# Reading a binding site one substitution at a time: a minibinder against a DUF1905 protein

The target is a DUF1905 domain-containing protein from an Actinomycetota bacterium; DUF stands for "domain of unknown function." The binder is a helical minibinder of 93 residues. Every structure below is a model, and every verdict on whether a change helped, hurt or made no difference to binding came from computation, not from an experiment.

Target: MPYEFKTKGELFEWRGPAPFYFVKVDPKTSALIKQRSRALSYGWGVLHVNGEISGIKFETALIPKDETYYFPIKNAVRQTLDLQLDDEVRIEFNLGKGIA

Starting binder: QDFWDKLSEEDQEILEELWDAAEDAADEGDDDKLIDAFIAFLKAFKKVMRSNGYSDKEYRRRAGQAYIILFAFNPGNSSPEFVQRVKEFIKNN

Backbone model:
């Protein structure tokens, strides 16, 4: 199935109770997502996504933060693709259809 | 300021291993396994927080952040029962 959205950004780490890894959604894509998001939010305001990075498919949710969305990157995806901090990561994805 | 960098290497390894297990459990779609893995992570995290001089209030705040990220990794499978059990555990521990 073709992807409706794409974004790119640098992989970064947030160190909380463990190291967590994210890509920030670019401003243009973030604006498109906000326009669609009124019908799609689940608990805690996260948005369900099905995405792909370099042929690796995954399911997660976008977290609203810093006037954009943070795209969390699972450790399994990061390790399989050997992603390094500050690598530019290109993500293609579709928003999920939630019954909010 | 950077809580994580102050932890011993041993504590960092334990928390990383338990967090990886929670992520893996989220991929399996079994709520009982996910709850068990995340509770194991939270118990270890609480011990680490206390041994480094952090209050239970500070523990609960960071535990809540971990919960939100784990919830994002399991968006299609998070039942109301899972949500309630994790909230009660964090509140009571």
């Amino acid at each position: 199935m073709p992807y409706e959205f794409k974004t790119k950004g640098e992989l970064f780490e947030w160190r909380g109770p463990a190291p967590f890894y994210f890509v920030k959604v670019d401003p243009k894509t973030s604006a498109l997502i906000k326009q669609r998001s009124r019908a799609l939010s689940y608990g805690w305001g996260v948005l369900h996504v099905n995405g792909e990075i370099s042929g690796i498919k995954f399911e997660t949710a976008l977290i609203p933060k810093d006037e954009t969305y943070y795209f969390p990157i699972k450790n399994a995806v990061r390790q399989t693709l050997d992603l390094q901090l500050d690598d530019e990561v290109r993500i293609e994805f579709n928003l999920g259809k939630g019954i909010a | 300021q950077d809580f994580w960098d102050k932890l011993s290497e041993e504590d960092q390894e334990i928390l990383e291993e338990l967090w990886d297990a929670a992520e893996d459990a989220a991929d399996e779609g079994d709520d009982d396994k996910l709850i068990d893995a995340f509770i194991a992570f939270l118990k270890a995290f609480k011990k680490v927080m206390r041994s480094n001089g952090y209050s239970d209030k500070e523990y609960r705040r960071r535990a809540g952040q971990a919960y939100i990220i784990l919830f994002a990794f399991n968006p299609g499978n998070s039942s109301p029962e899972f949500v309630q059990r994790v909230k009660e555990f964090i509140k009571n521990n």

The site on the target mixes several kinds of surface. At one edge, Trp14 and Arg15 lead into a turn of Gly16, Pro17 and Ala18, followed by Pro19, Phe20 and Phe22. Elsewhere lie Trp44, Val46 and His48, and the strand residues Glu59, Thr60, Ala61 and Ile63. Pro72, Ile73, Lys74, Asn75 and Ala76 complete it. The binder therefore faces greasy patches, one exposed positive charge at Arg15 and another at Lys74, and a negative one at Glu59.

Each mutant was built on the running best, which at first was the starting binder.

## 1. Glu23Arg, Phe45Met and Tyr67Lys

My guess is that Glu23Arg, Phe45Met and Tyr67Lys together weaken binding severely, so the starting binder stayed the running best. On helix 1, Glu23 had packed against the target's Asn75 and hydrogen-bonded to its backbone; Arg23 only grazed it. On helix 2, Met45 lost Phe45's packing against Pro17, while Lys67 on helix 3 gained contact with Trp44. The whole pose also shifted. Losing the Asn75 hydrogen bond may have contributed, but the three changes cannot be separated.

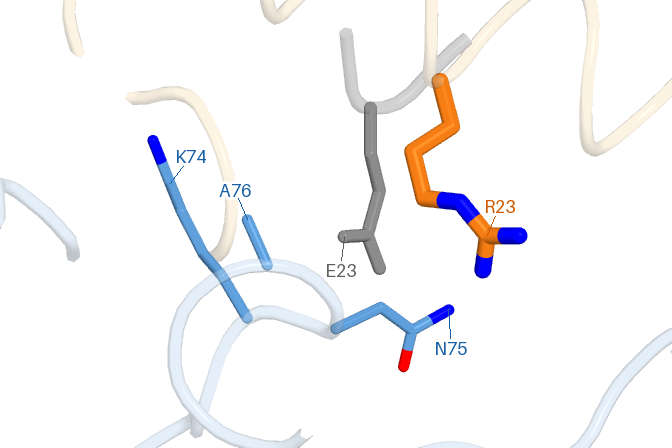
Glu23Arg near the target's Lys74, Asn75 and Ala76, with the old side chain in gray, the new one in orange and target residues in blue. Throughout, dashed lines are the polar contacts of just the one model drawn; the text follows the consensus of the predictions, so the two can differ.

## 2. Phe3His, Asp20Ser and Ile69Phe

Where Phe3His, Asp20Ser and Ile69Phe are made, this binder's predicted affinity slips a long way; the running best was unchanged. The contacts don't explain why. In the N-terminal loop, His3 still packed against Gly16 and its side chain added a hydrogen bond to that residue's backbone. Ser20, on helix 1, kept the hydrogen bond to Asn75. On helix 3, Phe69 held Phe20 and Phe22 and also reached Trp14 and Ile63. One possibility is that larger, stiffer phenylalanine fits poorly despite those contacts.

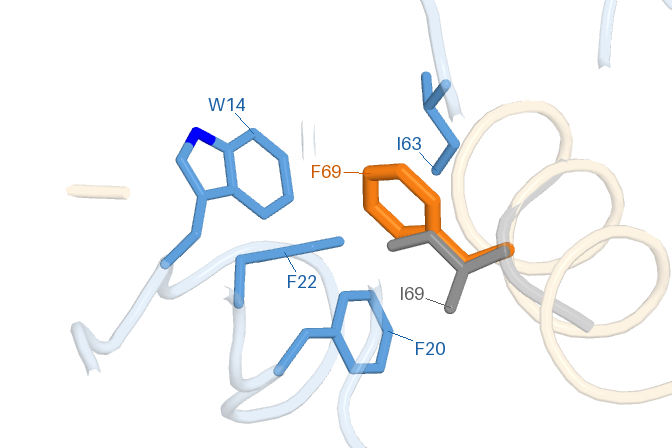
Ile69Phe beside the target's Trp14, Phe20, Phe22 and Ile63.

## 3. Asp27His, Phe45Val and Ala66Tyr

With the running best as the baseline, Asp27His, Phe45Val and Ala66Tyr keep predicted affinity for the target about level, and the mutant was not carried forward. His27 on helix 1 lost Asp27's salt bridge with Lys74, and Val45 lost the packing against Pro17. Tyr66, on helix 3, settled against Pro17, where Ala66 had made only slight contact. The pose shifted, and Glu16 formed a salt bridge with Arg15. The larger aromatic at 66 may have offset some of the losses.

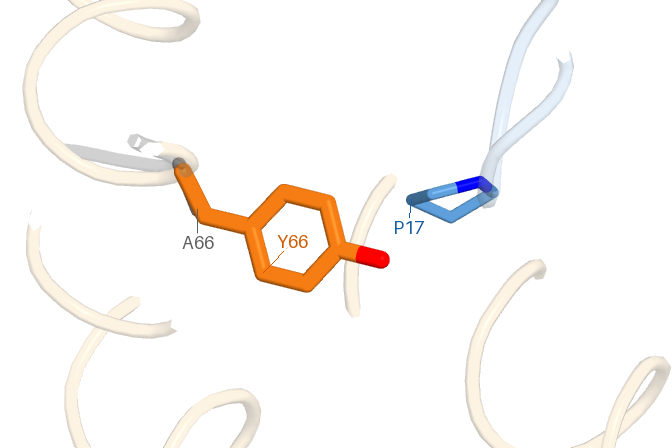
Ala66Tyr at the target's Pro17, with the old binder laid onto the new pose.

## 4. Phe41Leu, Pro75Asn and Lys87Ser

Tried Phe41Leu, Pro75Asn and Lys87Ser; binding to the target drops heavily, per model, and the running best stood. Phe41, on helix 2, had packed against Pro17 and Ala18, but Leu41 made only slight contact with Pro17. In the loop after helix 3, Pro75 had rested on His48, Thr60 and Ala61; Asn75 of the binder kept His48 and moved to Glu59. Position 87 had no lasting contact before or after. Leucine's smaller, non-aromatic side chain may cover the Pro17 turn less well, though the change at 75 could matter equally.

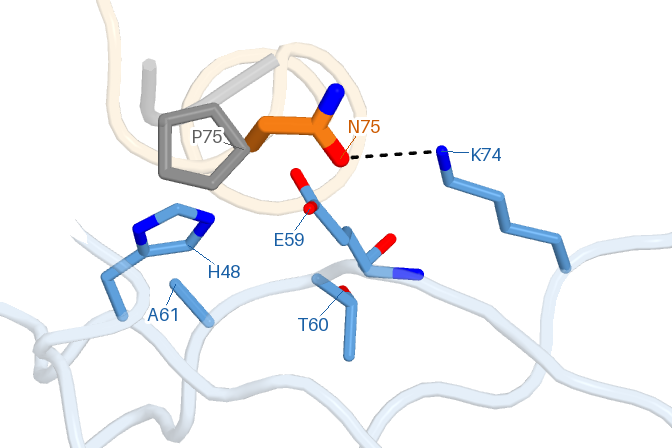
Pro75Asn in the binder, near the target's His48, Glu59, Thr60, Ala61 and Lys74.

## 5. Leu15Ile, Phe41Tyr and Arg62His

Introducing Leu15Ile, Phe41Tyr and Arg62His into the binder roughly keeps its predicted affinity for the target, and the running best remained in place. Tyr41 exchanged Phe41's packing against Pro17 and Ala18 for a side-chain hydrogen bond to the backbone of Pro17. Ile15, on helix 1, touched the turn as lightly as Leu15 had. His62, on helix 3, packed against Pro17, which Arg62 had only brushed. Tyrosine is aromatic like phenylalanine but carries a polar hydroxyl, so one kind of contact may have stood in for another.

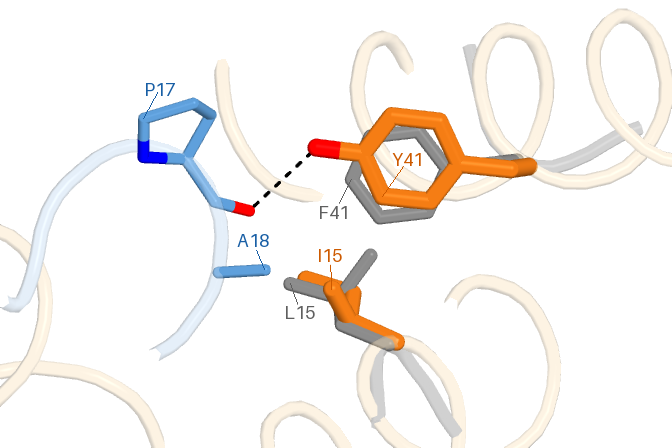
Phe41Tyr and Leu15Ile around the target's Pro17 and Ala18.

## 6. Glu23Lys, Phe71Tyr and Phe73Leu

Bottom line on Glu23Lys, Phe71Tyr and Phe73Leu: much poorer binding, as predicted, and no change to the running best. Lys23 lost Glu23's hydrogen bond to Asn75 and kept only a light touch. On helix 3, Tyr71 still packed against Val46, while Leu73 held Pro72 and Lys74 but lost Ile73. Asp20's hydrogen bond to Asn75 and Asp27's salt bridge with Lys74 disappeared too. Adding a positive charge near Lys74 may have been unfavorable, but this trio doesn't isolate that effect.

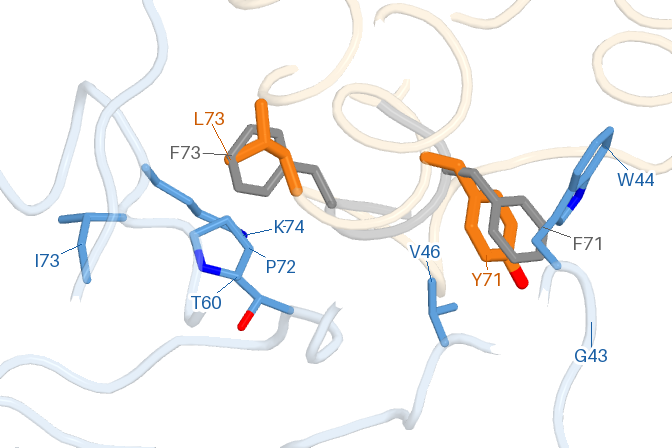
Phe73Leu and Phe71Tyr near the target's Gly43, Trp44, Val46, Thr60, Pro72, Ile73 and Lys74.

## 7. Trp4Leu

My guess is that Trp4Leu strengthens binding, and this mutant became the running best. Trp4, in the N-terminal loop, had packed against Arg15, Pro17, Ala18 and Pro19. Leu4 gave up Pro17 but kept the others, and its backbone now hydrogen-bonded with the backbones of Arg15 and Gly16. Phe3 gained a backbone pairing with Arg15, while the side chains of Asp2 and Gln12 also hydrogen-bonded to that residue. A smaller greasy side chain may let the loop sit closer to the target.

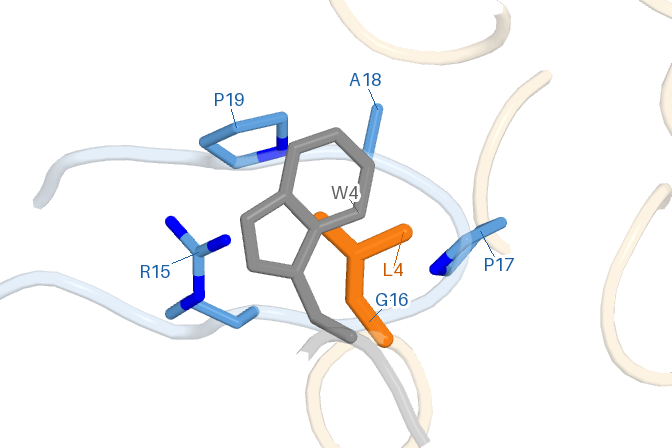
Trp4Leu against the target's Arg15, Gly16, Pro17, Ala18 and Pro19.

## 8. Leu4Gln, Glu23Ile and Lys87Glu

Where Leu4Gln, Glu23Ile and Lys87Glu are made, this binder's computed affinity slips badly; Leu4 stayed in the running best. Gln4's side chain hydrogen-bonded to the backbones of Gly16 and Pro17, but the loop's backbone pairing with Arg15 was lost, as was packing against Ala18 and Pro19. Ile23 lost all lasting contact with Asn75, and residue 87 on helix 4 merely brushed Trp44 either way. Isoleucine's side chain cannot hydrogen-bond, which may explain part of the drop.

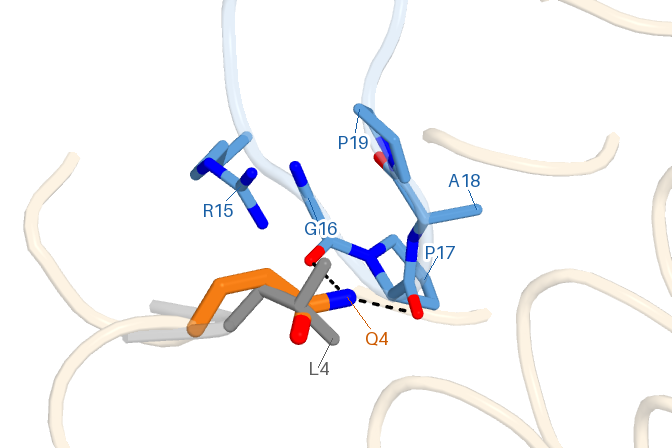
Leu4Gln at the target's Arg15, Gly16, Pro17, Ala18 and Pro19.

## 9. Phe3Leu, Phe73Met and Pro75Gly

With the running best as the baseline, Phe3Leu, Phe73Met and Pro75Gly raise predicted affinity for the target, and all three were carried forward. Leu3 kept both the backbone pairing with Arg15 and the packing against Gly16. Met73 held Pro72 and Lys74 but lost Ile73. Gly75 gave up Pro75's packing against His48, Glu59 and Thr60, and its backbone hydrogen-bonded to His48 instead. Nearby, Ile69 gained Trp14. The contacts don't show which substitution helped; flexible Met73 may simply fit its greasy patch well.

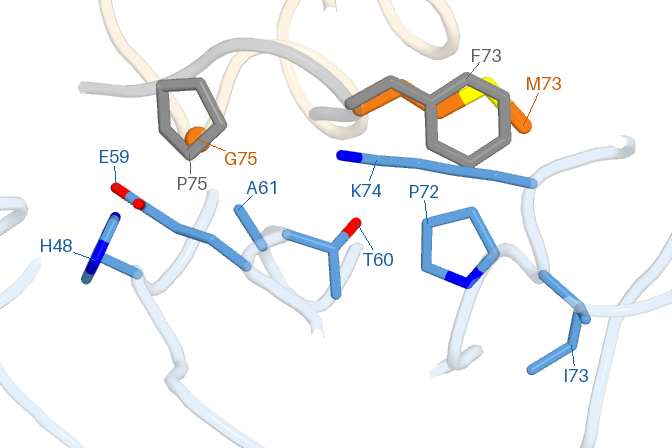
Phe73Met and Pro75Gly near the target's His48, Glu59, Thr60, Ala61, Pro72, Ile73 and Lys74.

## 10. Gly76Ile

Tried Gly76Ile; binding to the target drops, per model, and glycine stayed. Gly76, in the loop after helix 3, had only skimmed Val46 and Ala61, whereas Ile76 packed against His48. An added contact did not pay here, perhaps because a bulky side chain strains a loop that suits glycine.

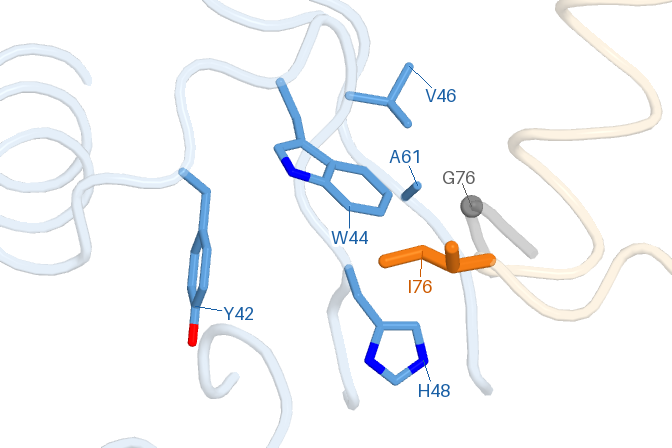
Gly76Ile near the target's Tyr42, Trp44, Val46, His48 and Ala61.

## 11. Leu4Asp, Leu15Glu and Glu23Asp

Introducing Leu4Asp, Leu15Glu and Glu23Asp into the binder sharply lowers its predicted affinity for the target, so the running best was kept. Before the change, Leu4 covered Ala18 and Pro19, Leu15 lightly touched the turn, and Glu23 held Asn75. The model of the mutant was too uncertain to say what replaced those contacts. Putting charges at two greasy positions is a plausible cause, but the shorter acid at 23 may also have hurt.

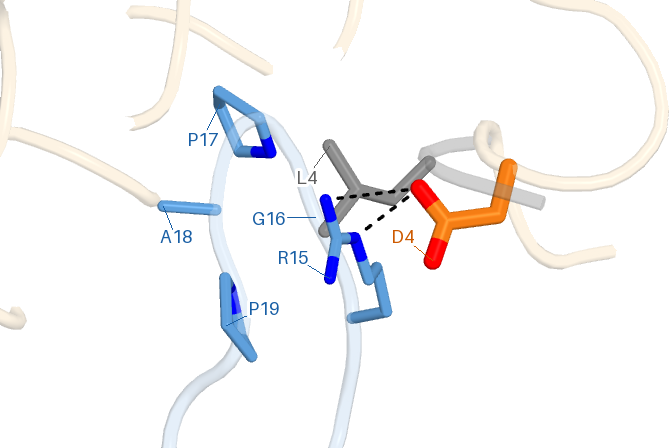
Leu4Asp beside the target's Arg15, Gly16, Pro17, Ala18 and Pro19.

## 12. Leu4Tyr, Glu16Asp and Glu23Tyr

Bottom line on Leu4Tyr, Glu16Asp and Glu23Tyr: far poorer binding, by prediction, with the running best untouched. Leu4 and Glu16 had both packed against Pro19, and Glu23 had held Asn75. Again the modelled pose was too unsure to read new contacts from. Size alone is a weak explanation at position 4, since the starting binder carried a larger tryptophan there; the loss of Glu23's acid group may have mattered.

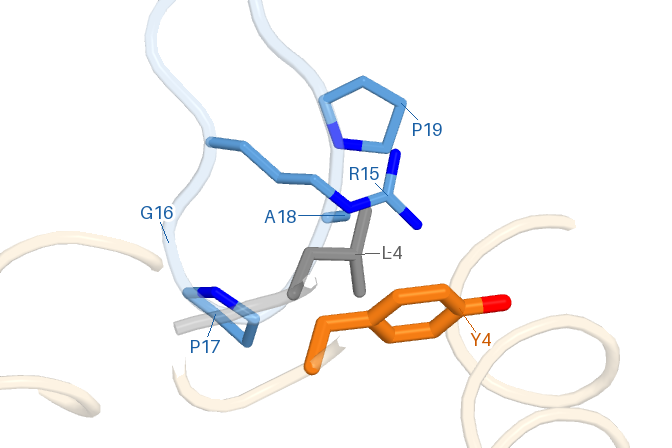
Leu4Tyr beside the target's Arg15, Gly16, Pro17, Ala18 and Pro19.

## 13. Asp2Ser, Glu23Met and Ala66Glu

My guess is that Asp2Ser, Glu23Met and Ala66Glu together weaken binding greatly, and none was carried forward. Ser2 lost Asp2's contact with Arg15, and Met23 lost Asn75. Glu66 still packed against Pro17, as Ala66 had. The backbone pairings of Leu3 and Leu4 with Arg15 vanished as well, although Glu16 gained a salt bridge with that residue. Removing the negative charge at position 2 may have loosened the loop's hold on Arg15.

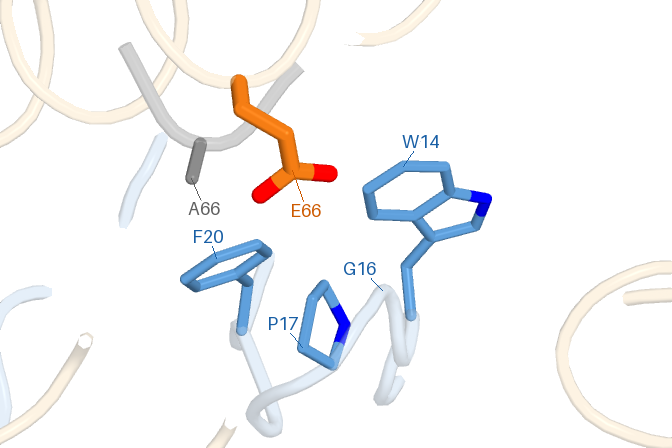
Ala66Glu near the target's Trp14, Gly16, Pro17 and Phe20.

## 14. Asp20Asn, Ala26Leu and Asn77Arg

Where Asp20Asn, Ala26Leu and Asn77Arg are made, this binder's predicted affinity climbs, and the mutant became the running best. Asn20 kept the hydrogen bond to the target's Asn75. Position 26, on helix 1, had no lasting contact with either residue. In the loop after helix 3, Asn77 had just reached Glu59, while Arg77 formed a salt bridge with it. That pairing of opposite charges is the clearest gain, though the trio was not taken apart.

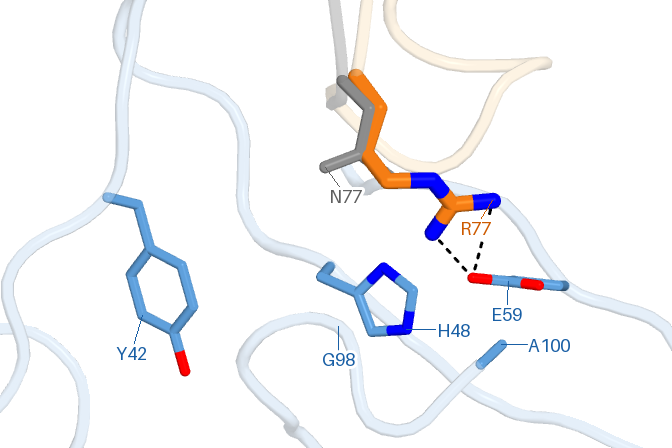
Asn77Arg near the target's Tyr42, His48, Glu59, Gly98 and Ala100.

## 15. Asp5Lys, Glu16Asp and Leu26Ala

With the running best as the baseline, Asp5Lys, Glu16Asp and Leu26Ala greatly lower predicted affinity for the target, and all three were dropped. Asp5 had formed a salt bridge with Arg15; Lys5 only packed against it. Asp16 kept Pro19 and made its own salt bridge with Arg15, and position 26 again lacked target contact. Asp2 and Leu3 lost their hydrogen bonds to Arg15. Lysine and arginine are both positive, so repulsion at position 5 is a reasonable suspect.

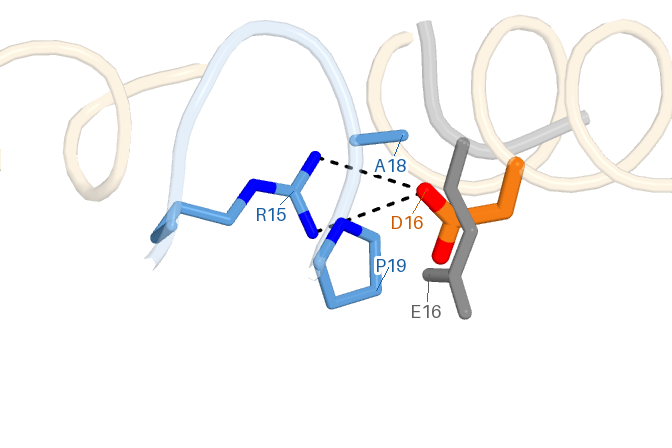
Glu16Asp near the target's Arg15, Ala18 and Pro19.

## 16. Ile69Phe

Tried Ile69Phe on its own; binding to the target drops, per model, and Ile69 stayed. Phe69 kept Phe20 and Phe22 but exchanged Trp14 for Pro72. Met73 lost its own packing against Pro72, and Asp27 lost its salt bridge with Lys74. The larger, rigid ring may crowd its neighbors in this patch.

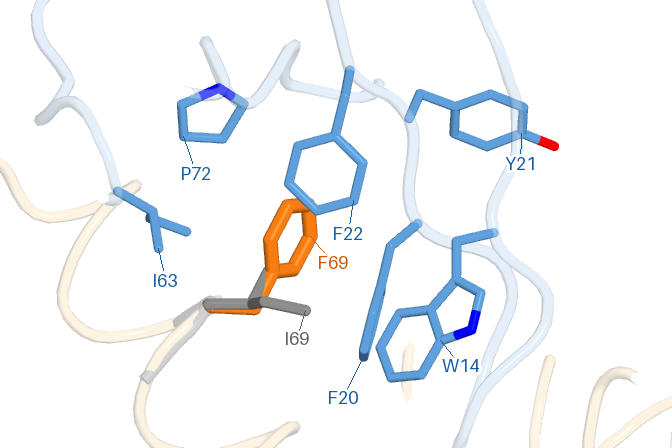
Ile69Phe near the target's Trp14, Phe20, Tyr21, Phe22, Ile63 and Pro72.

## 17. Asp27Tyr

Introducing Asp27Tyr into the binder keeps its predicted affinity for the target about the same, so the running best was retained. Asp27's salt bridge with Lys74 gave way to Tyr27 packing against Ala76. The charge pair may add little here, or the new aromatic contact may make up for it.

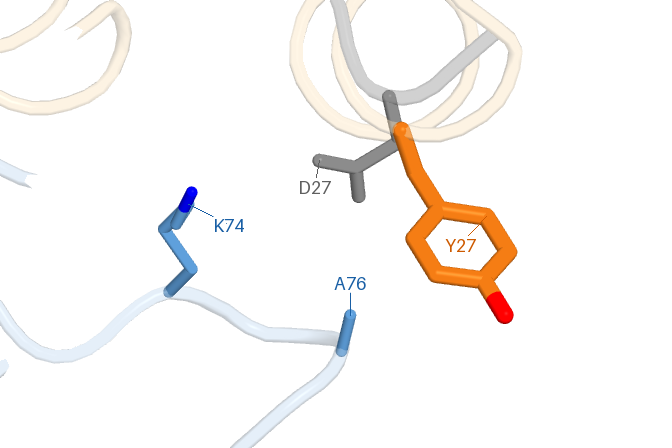
Asp27Tyr near the target's Lys74 and Ala76.

## 18. Phe71Ile

Bottom line on Phe71Ile: binding roughly unaffected, according to the model, and Phe71 remained in the running best. Phe71 had packed against Trp44 and Val46, but the smaller Ile71 had no lasting target contact. That contact may therefore contribute little to predicted binding.

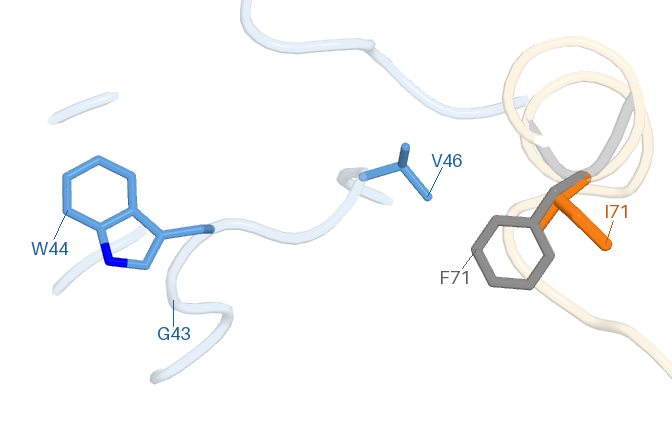
Phe71Ile near the target's Gly43, Trp44 and Val46.

## 19. Arg62Asn

My guess is that Arg62Asn leaves binding about unchanged, and the running best was not replaced. Arg62 had only grazed Pro17, and Asn62 did the same. With so little contact at stake, the side chain's charge probably matters little here.

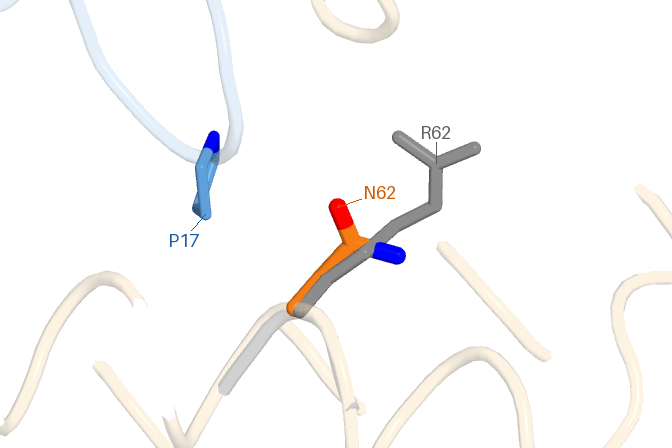
Arg62Asn at the target's Pro17.

## The final design

The best design overall was the mutant from trial 14. It carries Phe3Leu, Trp4Leu, Asp20Asn, Ala26Leu, Phe73Met, Pro75Gly and Asn77Arg, and is predicted to bind far better than the starting binder.

Final binder: QDLLDKLSEEDQEILEELWNAAEDALDEGDDDKLIDAFIAFLKAFKKVMRSNGYSDKEYRRRAGQAYIILFAMNGGRSSPEFVQRVKEFIKNN

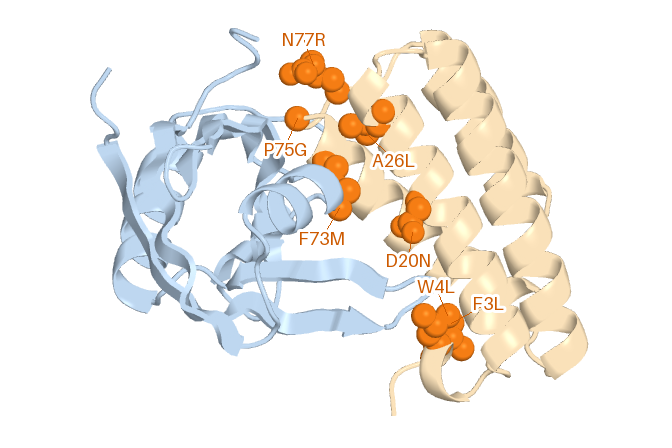
The whole final complex, with the target in pale blue, the binder in pale orange and the side chains that differ from the start as orange spheres.

## What this target wants from a binder

The predictions favor an N-terminal loop that grips Arg15 and the turn after it. Position 4 wants a compact greasy side chain: leucine beat tryptophan on its own, while mutants with glutamine, aspartate or tyrosine there fared far worse, always alongside other changes. Acids at positions 2 and 5 suit Arg15, and a lysine at 5 is best avoided, though neither position was tested alone.

On helix 1, Glu23 looks important for holding Asn75. Every mutant that replaced it was predicted to be far worse, whether the newcomer was positive, greasy, aromatic or a shorter acid, but each also carried other substitutions. Asp27 looks more replaceable.

On helix 3, position 69 favors isoleucine over phenylalanine, a result seen in isolation. Methionine at 73 is compatible with better binding, while Phe71 and Arg62 appear open to change. Near Pro17, position 41 seems to accept either phenylalanine or tyrosine; leucine there appeared only in a much weaker mutant.

In the loop after helix 3, glycine is the safer choice at 76, and glycine at 75 came with an improved mutant. An arginine at 77 can pair with Glu59, a promising but unisolated gain. The broader lesson is that more contact did not reliably mean better predicted binding: side chains had to match the local charge and space as well.